# Designing a minibinder for a Pseudomonas DUF2511 protein

The target is a DUF2511 domain-containing protein from Pseudomonas.

Target sequence: MALTVCRKCKHQVVSNAKTCPNCGIKTPGARWYYLALTLAFLGITIWLLNSSESTNTAEPANTISKSEYGEKWPLTVDQVELACEPPTLITVKANGVTYALNGSARTHAKKYGWEDFEQIWRTDPASEAMGTSWKIPPTGLIAKGMELCKQA

Starting binder: GSHLFVNFFDDNSTIEVRRLSENKFEVKIYYNKKVKMIIEFSSREAFQEFVDFIDEKQLDSEITFEELLEEIEKRFGKNPNVRIRRA

Predicted structure:
Amino acid sequence: MALTVCRKCKHQVVSNAKTCPNCGIKTPGARWYYLALTLAFLGITIWLLNSSESTNTAEPANTISKSEYGEKWPLTVDQVELACEPPTLITVKANGVTYALNGSARTHAKKYGWEDFEQIWRTDPASEAMGTSWKIPPTGLIAKGMELCKQA
Amino acid sequence: GSHLFVNFFDDNSTIEVRRLSENKFEVKIYYNKKVKMIIEFSSREAFQEFVDFIDEKQLDSEITFEELLEEIEKRFGKNPNVRIRRA
């Protein structure tokens, strides 16, 4: 154990002491140039991590957008976060609101405070040409949601 | 008539809709690109009831394709405006 002096009170302490026994500061044996070197190194690593990770683009892994999905996008909103409440409850979140996507989630929606998926479920414009009204199937969203449920 | 292809439940299930006349519709249900059921509707109201039923069932992540066909027969098999055939 090497001995050094407290950076605040100059009392002699063990260099790896967690707390100065004399003045009570944390890490009293740390030299300022070691601290400066560690902060510089940490700053570089944090900068490198932030360069590869944008703070306003650190989205959940299961965000799905209309632009990447294509013409068969089944929702009236442009982007959702897909999630699973195990074992089989699939939800989508848009604009701060969580919707129950599949039948099992809809059965439990009141318990969890989820809104009905129909509120954002898009009617297929092709159905109007046939004098009827049907929804665009959310098959891909349900399939991805079930994959999330299995991974949990 | 018009044709519409709609994928249900998984990538292997497809519904083809054909309008035969103003009040007559034909639905073909495929599994793995093979026709499994053919349904003829003699009224627009019966057809609309069917599409509403299908919209609700496609949210059921636990129903199997064969169970869907059985549910269709149970719901619509007694309707005089609906004629169902298995293929």

All structures and effects on binding here are computed from a model of the interface, not measured.

## The helix beside the target's Trp121

Problem: The first variant changes binder glutamine 58 to isoleucine and aspartate 60 to serine. Gln58 rests against the target's Trp121, Pro137 and Pro138, while Asp60 grazes its Gly103. Is predicted binding stronger or weaker?

Solution: Much weaker. The variant cannot be placed reliably on the target, so its contacts offer no explanation. The starting design remains the current lead.

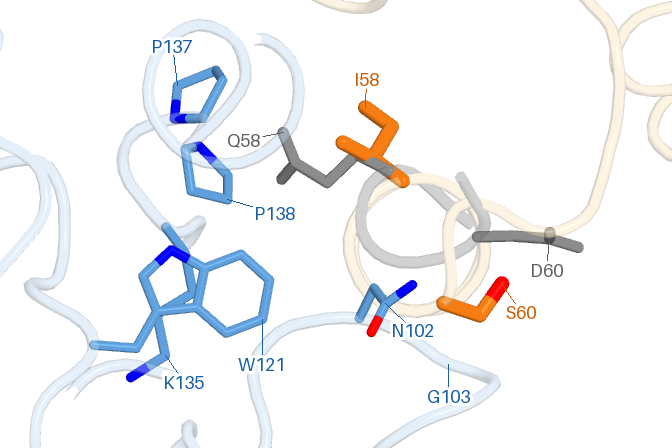
Glutamine 58 to isoleucine and aspartate 60 to serine, overlaid on the earlier pose, with old side chains gray, new ones orange, and target Gly103, Trp121 and Pro137 blue. Here and below, any dashes link polar atoms that lie close in one sampled model; the text goes by what most predictions agree on, which may be fewer bonds.

Problem: Binder Glu56 forms a salt bridge with target Arg106, and binder Gln58 meets target Trp121. What does changing glutamate 56 to glutamine and glutamine 58 to leucine do?

Solution: It greatly weakens predicted binding, leaving no dependable pose. Removing the charge may contribute, but the two effects cannot be separated.

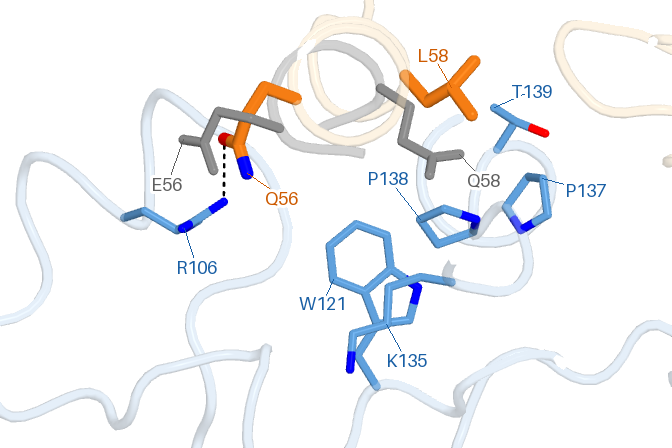
Glutamine 58 to leucine and glutamate 56 to glutamine, near target Arg106 and Trp121.

Problem: Binder Ser2 contacts target Met130, and binder Glu62 brushes target Thr88. Binder Leu59 nestles among target Asn102, Arg106, Phe117 and Trp121. Explain the effect of serine 2 to threonine, leucine 59 to isoleucine and glutamate 62 to serine.

Solution: They impair predicted binding. Binder Ile59 trades target Asn102 for Pro138, and binder Ser61 loses target Asn102 and Met146. Isoleucine's branching near the backbone may fit less well.

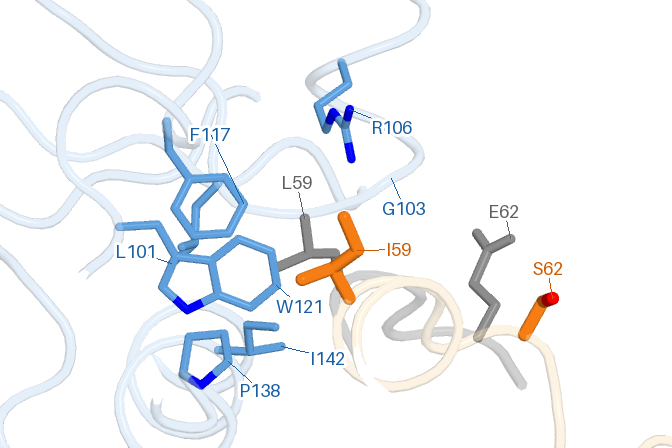
Leucine 59 to isoleucine and glutamate 62 to serine, with target Arg106, Phe117 and Trp121.

## Around the target's Trp134 loop

Problem: Take arginine 19 to aspartate, phenylalanine 47 to leucine and glutamate 62 to leucine. On the target, the arginine hydrogen-bonds to Met130's backbone, the phenylalanine covers Thr132 and Trp134, and the glutamate skims Thr88. Does binding improve on the current lead?

Solution: No, predicted binding declines. Binder Asp19 loses the hydrogen bond, Leu47 misses target Trp134, and binder Ser61 again loses its partners. Any of these losses could contribute.

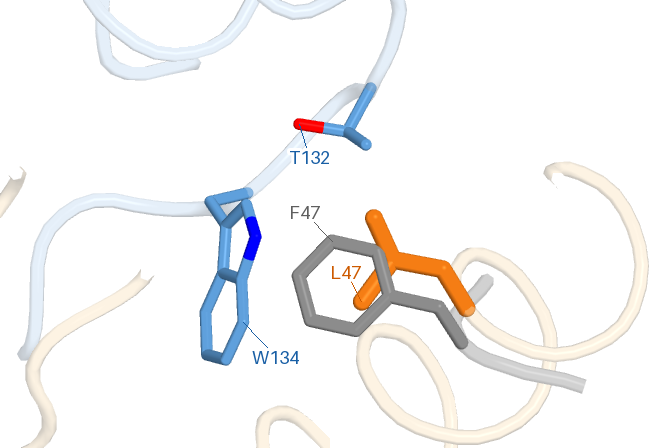
Phenylalanine 47 to leucine, beside target Thr132 and Trp134.

Problem: Now pair phenylalanine 8 to leucine with glutamine 58 to leucine. The phenylalanine lightly touches target Pro137 and Thr139, and the glutamine meets target Trp121, Pro137 and Pro138. Is predicted binding stronger or weaker?

Solution: Far weaker. No trustworthy pose emerges to show why.

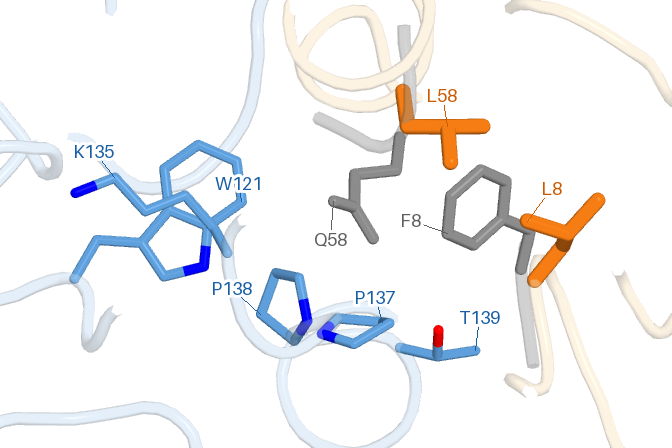
Glutamine 58 to leucine and phenylalanine 8 to leucine, overlaid on the earlier pose near target Trp121, Pro137 and Thr139.

Problem: Binder Val6 and, faintly, Phe8 touch target Pro137. Binder Asp55 lies against target Trp121, Trp134 and Lys135, hydrogen-bonding to the lysine's backbone. What do valine 6 to serine, phenylalanine 8 to leucine and aspartate 55 to asparagine do?

Solution: They strengthen predicted binding, and all three carry forward. Binder Asn55 bonds to the backbones of both target Ser133 and Lys135. Unlike aspartate, its amide can donate hydrogen bonds, a plausible benefit that this variant does not isolate.

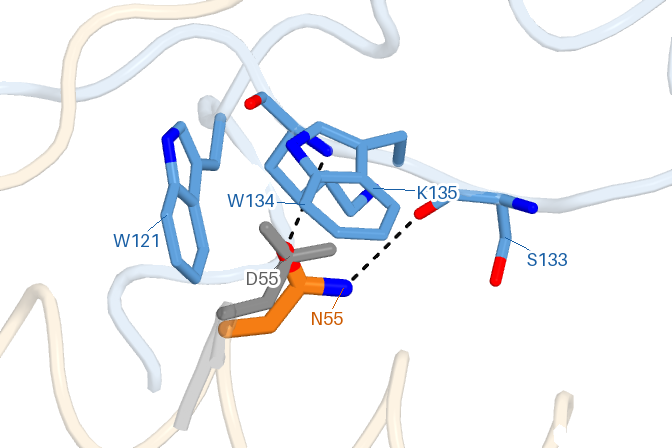
Aspartate 55 to asparagine, with target Trp121, Ser133 and Lys135.

Problem: Binder Ile15 now touches target Trp134, while binder Glu62 grazes target Thr88. Explain the effect of isoleucine 15 to leucine and glutamate 62 to valine.

Solution: They impair predicted binding. Binder Leu15 keeps the tryptophan contact, but binder Ser61 loses target Asn102 and Met146, suggesting a disturbed loop after the helix.

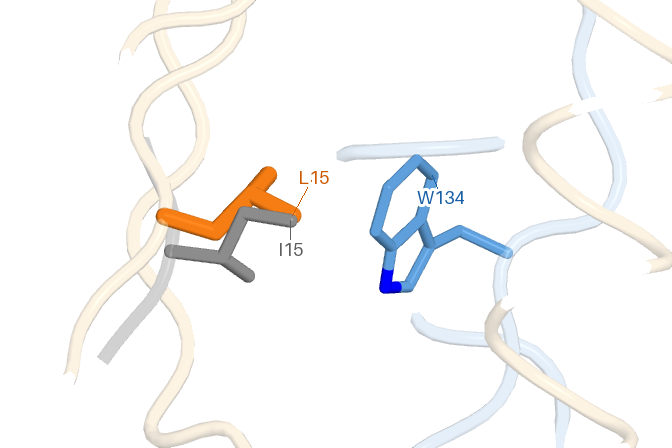
Isoleucine 15 to leucine, against target Trp134.

Problem: Consider leucine 4 to phenylalanine and asparagine 7 to aspartate. The leucine contacts target Met130 and Trp134, and the asparagine just reaches target Lys72 and Pro137. Does binding improve on the current lead?

Solution: Yes, predicted binding improves, and this becomes the current lead. Binder Phe4 spans target Ala126, Ser127, Met130 and Trp134. Binder Asp7 forms a salt bridge with target Lys72, and binder Ser6 gains a hydrogen bond to target Trp134. Broader packing and polar pairing may both help.

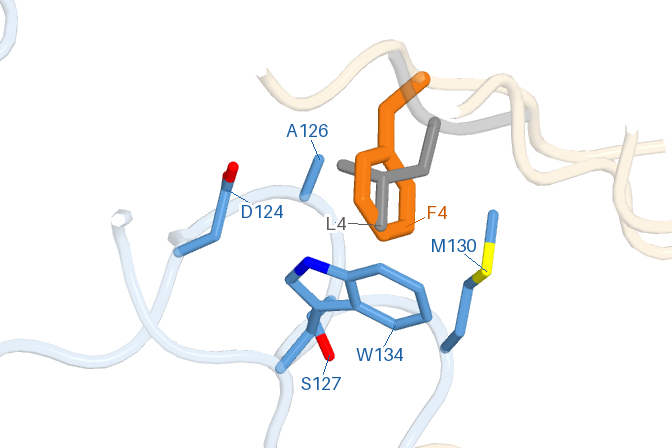
Leucine 4 to phenylalanine, with target Ala126, Ser127, Met130 and Trp134.

Problem: Binder Asn55 bonds to the target backbone at Ser133 and Lys135, and binder Ser61 touches target Met146. With asparagine 55 to leucine and serine 61 to alanine, is predicted binding stronger or weaker?

Solution: Much weaker. Both new side chains keep their packing partners, but leucine cannot make the two hydrogen bonds, which is the likeliest cause.

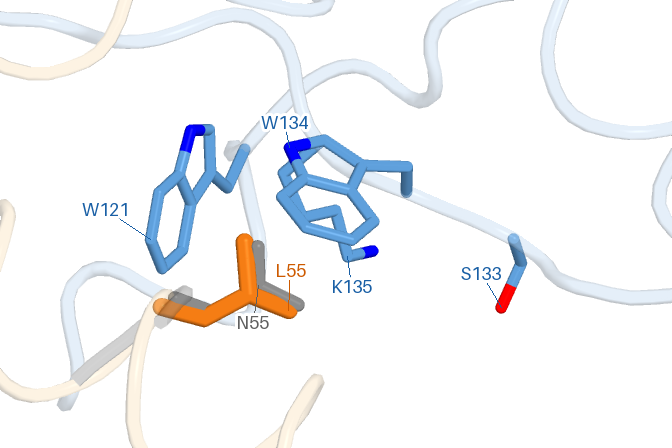
Asparagine 55 to leucine, beside target Ser133 and Lys135.

Problem: Binder Ser2 brushes target Met130, binder Ser6 bonds to target Trp134, and binder Leu59 fills the target pocket around Phe117. What do serine 2 to threonine, serine 6 to alanine and leucine 59 to methionine do?

Solution: They weaken predicted binding. Binder Ala6 lacks the hydrogen bond, and Met59 loses target Asn102, Phe117 and Pro138. Flexible methionine probably fills the pocket less snugly.

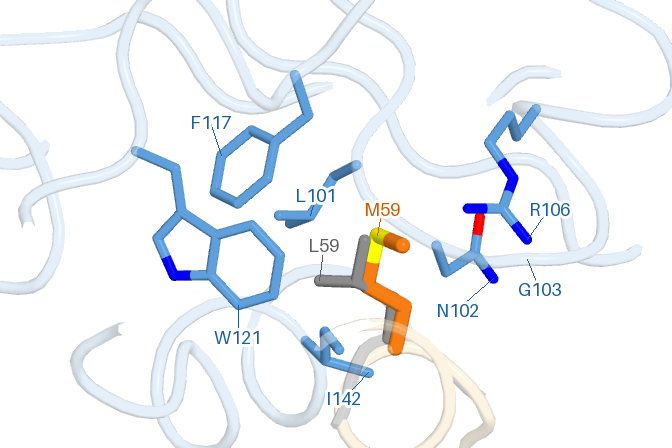
Leucine 59 to methionine, among target Arg106, Phe117 and Trp121.

## The binder's sheet

Problem: Binder Phe4 covers the target patch around Met130, binder Asp7 pairs with target Lys72, and binder Phe47 meets target Thr132 and Trp134. Explain the effect of phenylalanine 4 to serine, aspartate 7 to valine and phenylalanine 47 to aspartate.

Solution: They leave predicted binding about unchanged, and the current lead stays. The old contacts largely vanish, but binder Phe5 takes over target Ala126, Ser127 and Met130, while binder Val7 reaches target Trp134 and Pro137. This repacking may compensate.

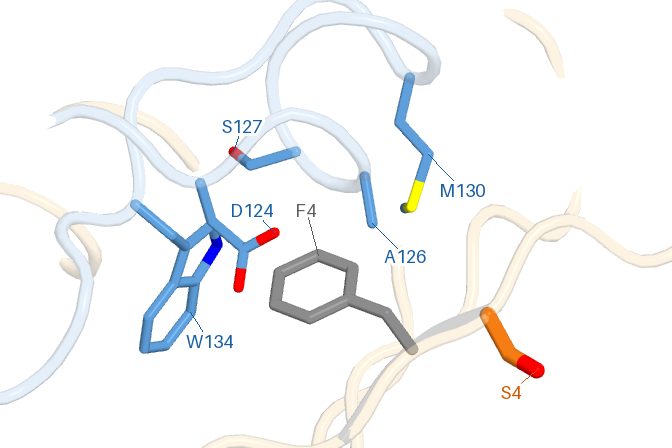
Phenylalanine 4 to serine, near target Ala126, Met130 and Trp134.

Problem: Next come serine 2 to asparagine, isoleucine 15 to alanine and lysine 36 to leucine. The serine skims target Met130, the isoleucine touches target Trp134, and the lysine has no lasting target contact. Does binding improve on the current lead?

Solution: Yes, predicted binding improves, and all three are kept. Binder Ala15 still meets target Trp134, though binder Phe47 no longer does. No new contact explains the gain.

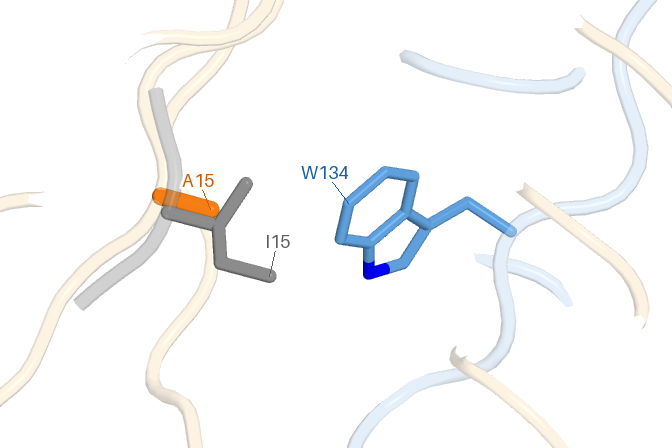
Isoleucine 15 to alanine, against target Trp134.

Problem: Binder Asp7 pairs with target Lys72, and binder Glu62 grazes target Thr88. With aspartate 7 to methionine and glutamate 62 to serine, is predicted binding stronger or weaker?

Solution: Neither; it is about equal, and the current lead stands. The salt bridge goes, as do binder Leu8's backbone bond to target Thr139 and binder Ser61's contact with target Met146. These appear dispensable here.

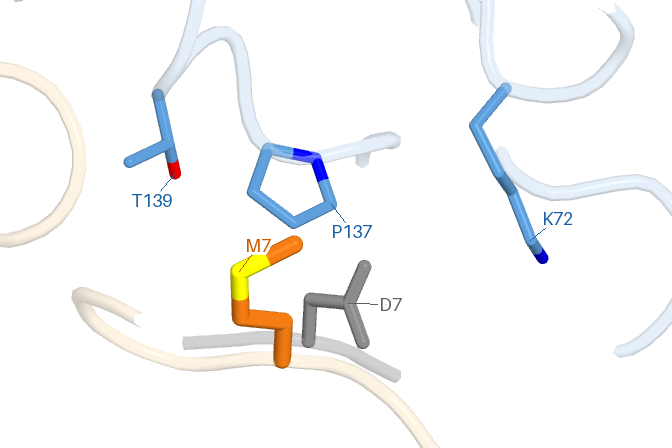
Aspartate 7 to methionine, with target Lys72, Pro137 and Thr139.

Problem: Binder Phe4 lies across target Ala126, Ser127, Met130 and Trp134, while binder Asn55 bonds to the target backbone. What do phenylalanine 4 to histidine and asparagine 55 to phenylalanine do?

Solution: They sharply weaken predicted binding. Binder His4 keeps the same partners, whereas Phe55 rests on target Trp121, Trp134 and Lys135 without hydrogen bonding. Again, packing seems unable to replace those bonds.

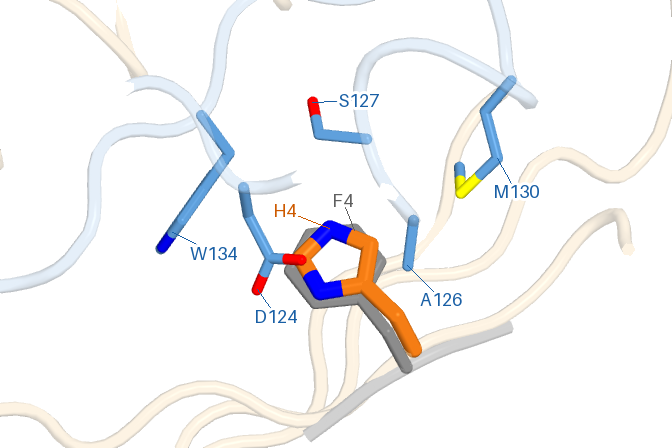
Phenylalanine 4 to histidine, near target Ala126, Met130 and Trp134.

Problem: Binder Asn2 and Glu62 brush target Met130 and Thr88 respectively, and binder Ser6 bonds to target Trp134. Explain the effect of asparagine 2 to glutamate, serine 6 to proline and glutamate 62 to aspartate.

Solution: Predicted binding is essentially unchanged, and none is kept. Binder Pro6 touches the tryptophan without a hydrogen bond, and binder Glu2 settles against target Met130, perhaps offsetting that loss.

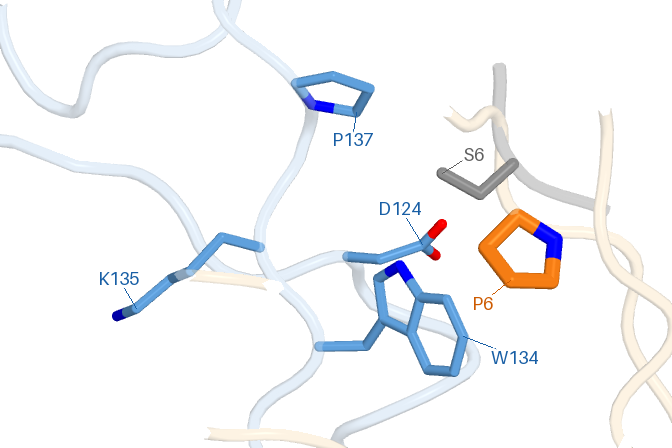
Serine 6 to proline, beside target Trp134 and Pro137.

## Along the helix face

Problem: Try phenylalanine 50 to leucine and leucine 59 to aspartate. Binder Phe50 touches target Trp134, and binder Leu59 sits among target Arg106, Phe117, Trp121 and Pro138. Does binding improve on the current lead?

Solution: No, predicted binding declines steeply. Binder Asp59 forms a salt bridge with target Arg106 but abandons the other three, and binder Leu50 loses the tryptophan. The charge pair apparently cannot repay the lost nonpolar packing.

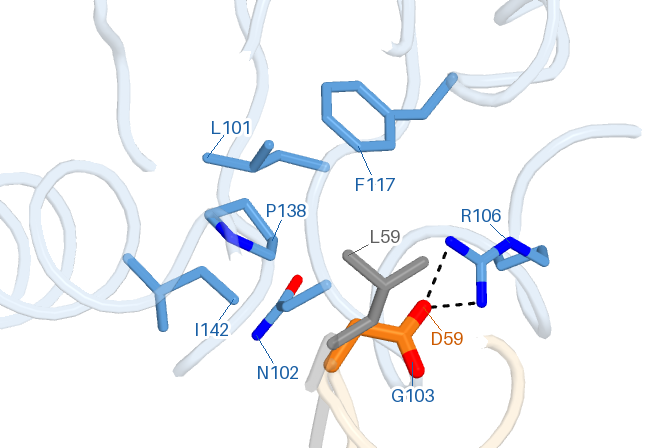
Leucine 59 to aspartate, with target Arg106, Phe117 and Pro138.

Problem: Binder Phe9 skims target Thr139, and binder Gln48 hydrogen-bonds to target Ser133. With phenylalanine 9 to tyrosine and glutamine 48 to glutamate, is predicted binding stronger or weaker?

Solution: Neither; it is about equal, so the current lead remains. Binder Glu48 only grazes target Gly131, suggesting the lost bond matters little.

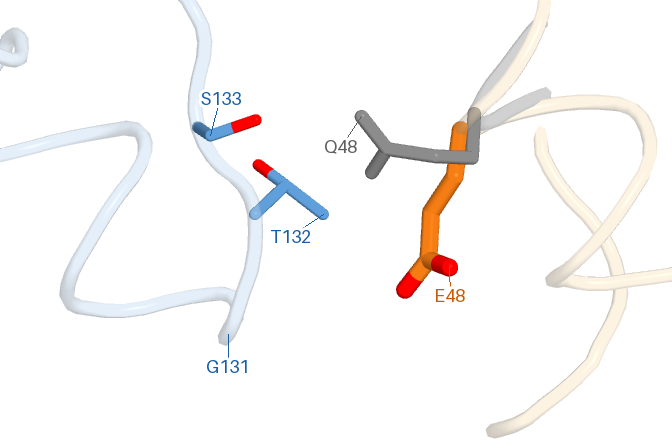
Glutamine 48 to glutamate, near target Gly131, Thr132 and Ser133.

Problem: Binder Phe5 just reaches target Asp124. Binder Leu59 occupies its pocket, with a backbone hydrogen bond to target Gly103. What do phenylalanine 5 to tyrosine and leucine 59 to tyrosine do?

Solution: They weaken predicted binding. Binder Tyr59 gains target Leu101 and Asn102 but loses Pro138 and the Gly103 bond. The larger ring may push the backbones apart.

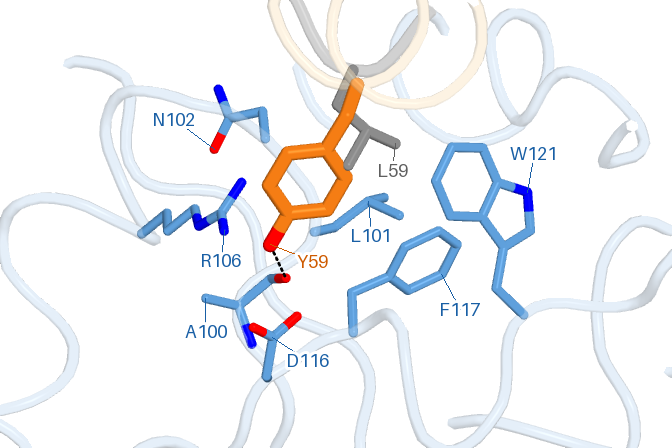
Leucine 59 to tyrosine, among target Leu101, Arg106, Phe117 and Trp121.

Problem: Binder Gly1 brushes target Met130, and binder Gln58 rests against target Trp121 and Pro137. Explain the effect of glycine 1 to serine and glutamine 58 to leucine.

Solution: They enhance predicted binding, and both are kept. Binder Leu58 retains both partners, Ser1 grazes target Ala129 and Met130, and binder Val27 now meets target Trp134. Leucine plausibly suits its nonpolar neighbours. Since both earlier Leu58 variants fare badly, its value probably depends on the surrounding sequence.

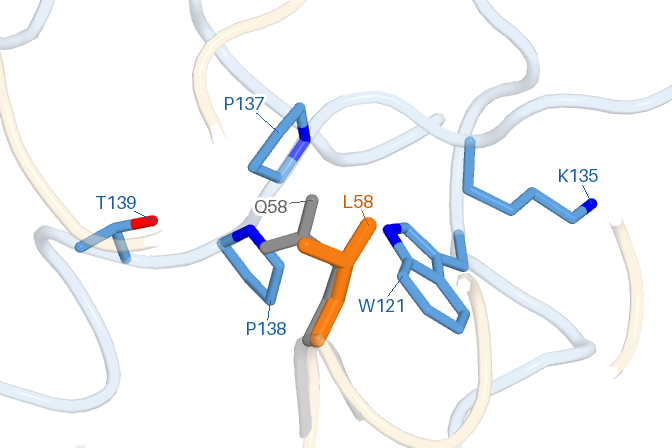
Glutamine 58 to leucine, beside target Trp121 and Pro137.

## The whole interface

That last variant is the best overall, with far stronger predicted binding than the start.

Final binder: SNHFFSDLFDDNSTAEVRRLSENKFEVKIYYNKKVLMIIEFSSREAFQEFVDFINEKLLDSEITFEELLEEIEKRFGKNPNVRIRRA

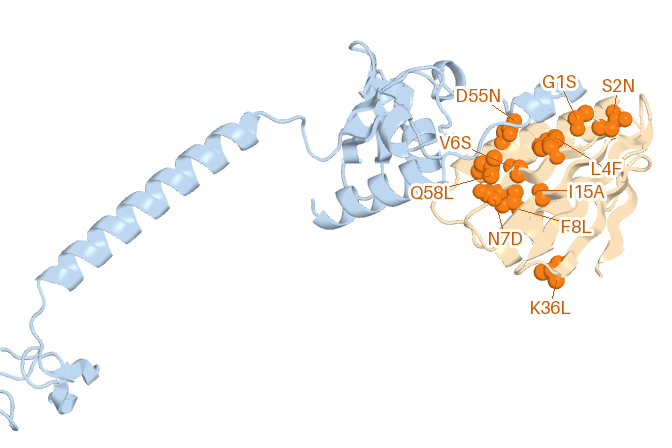
The final complex, with the target pale blue, the binder pale orange, and side chains that differ from the start as orange spheres.

What does this target want? The predictions favor a mostly nonpolar cradle for its Trp134, built from binder Phe4, Ser6, Ala15, Val17, Val27, Phe50, Val51 and Ile54. They also favor an aromatic ring over target Ala126, Ser127 and Met130, supplied here by binder Phe4.

On the binder's helix, they favor asparagine at 55, bonding to the target backbone at Ser133 and Lys135. Leucine is preferred at binder position 59, where it fits among target Arg106, Phe117, Trp121 and Pro138 while its backbone bonds to target Gly103. Leucine at binder position 58 suits the final sequence but is no general rule. Because the substitutions come in groups, all these preferences are inferences.

The polar contacts of binder Ser6, Asp7 and Gln48 look negotiable. The predictions argue against hydrophobic replacements at binder position 55, against isoleucine, methionine, tyrosine or especially aspartate at 59, and, more tentatively, against removing the charge that pairs binder Glu56 with target Arg106.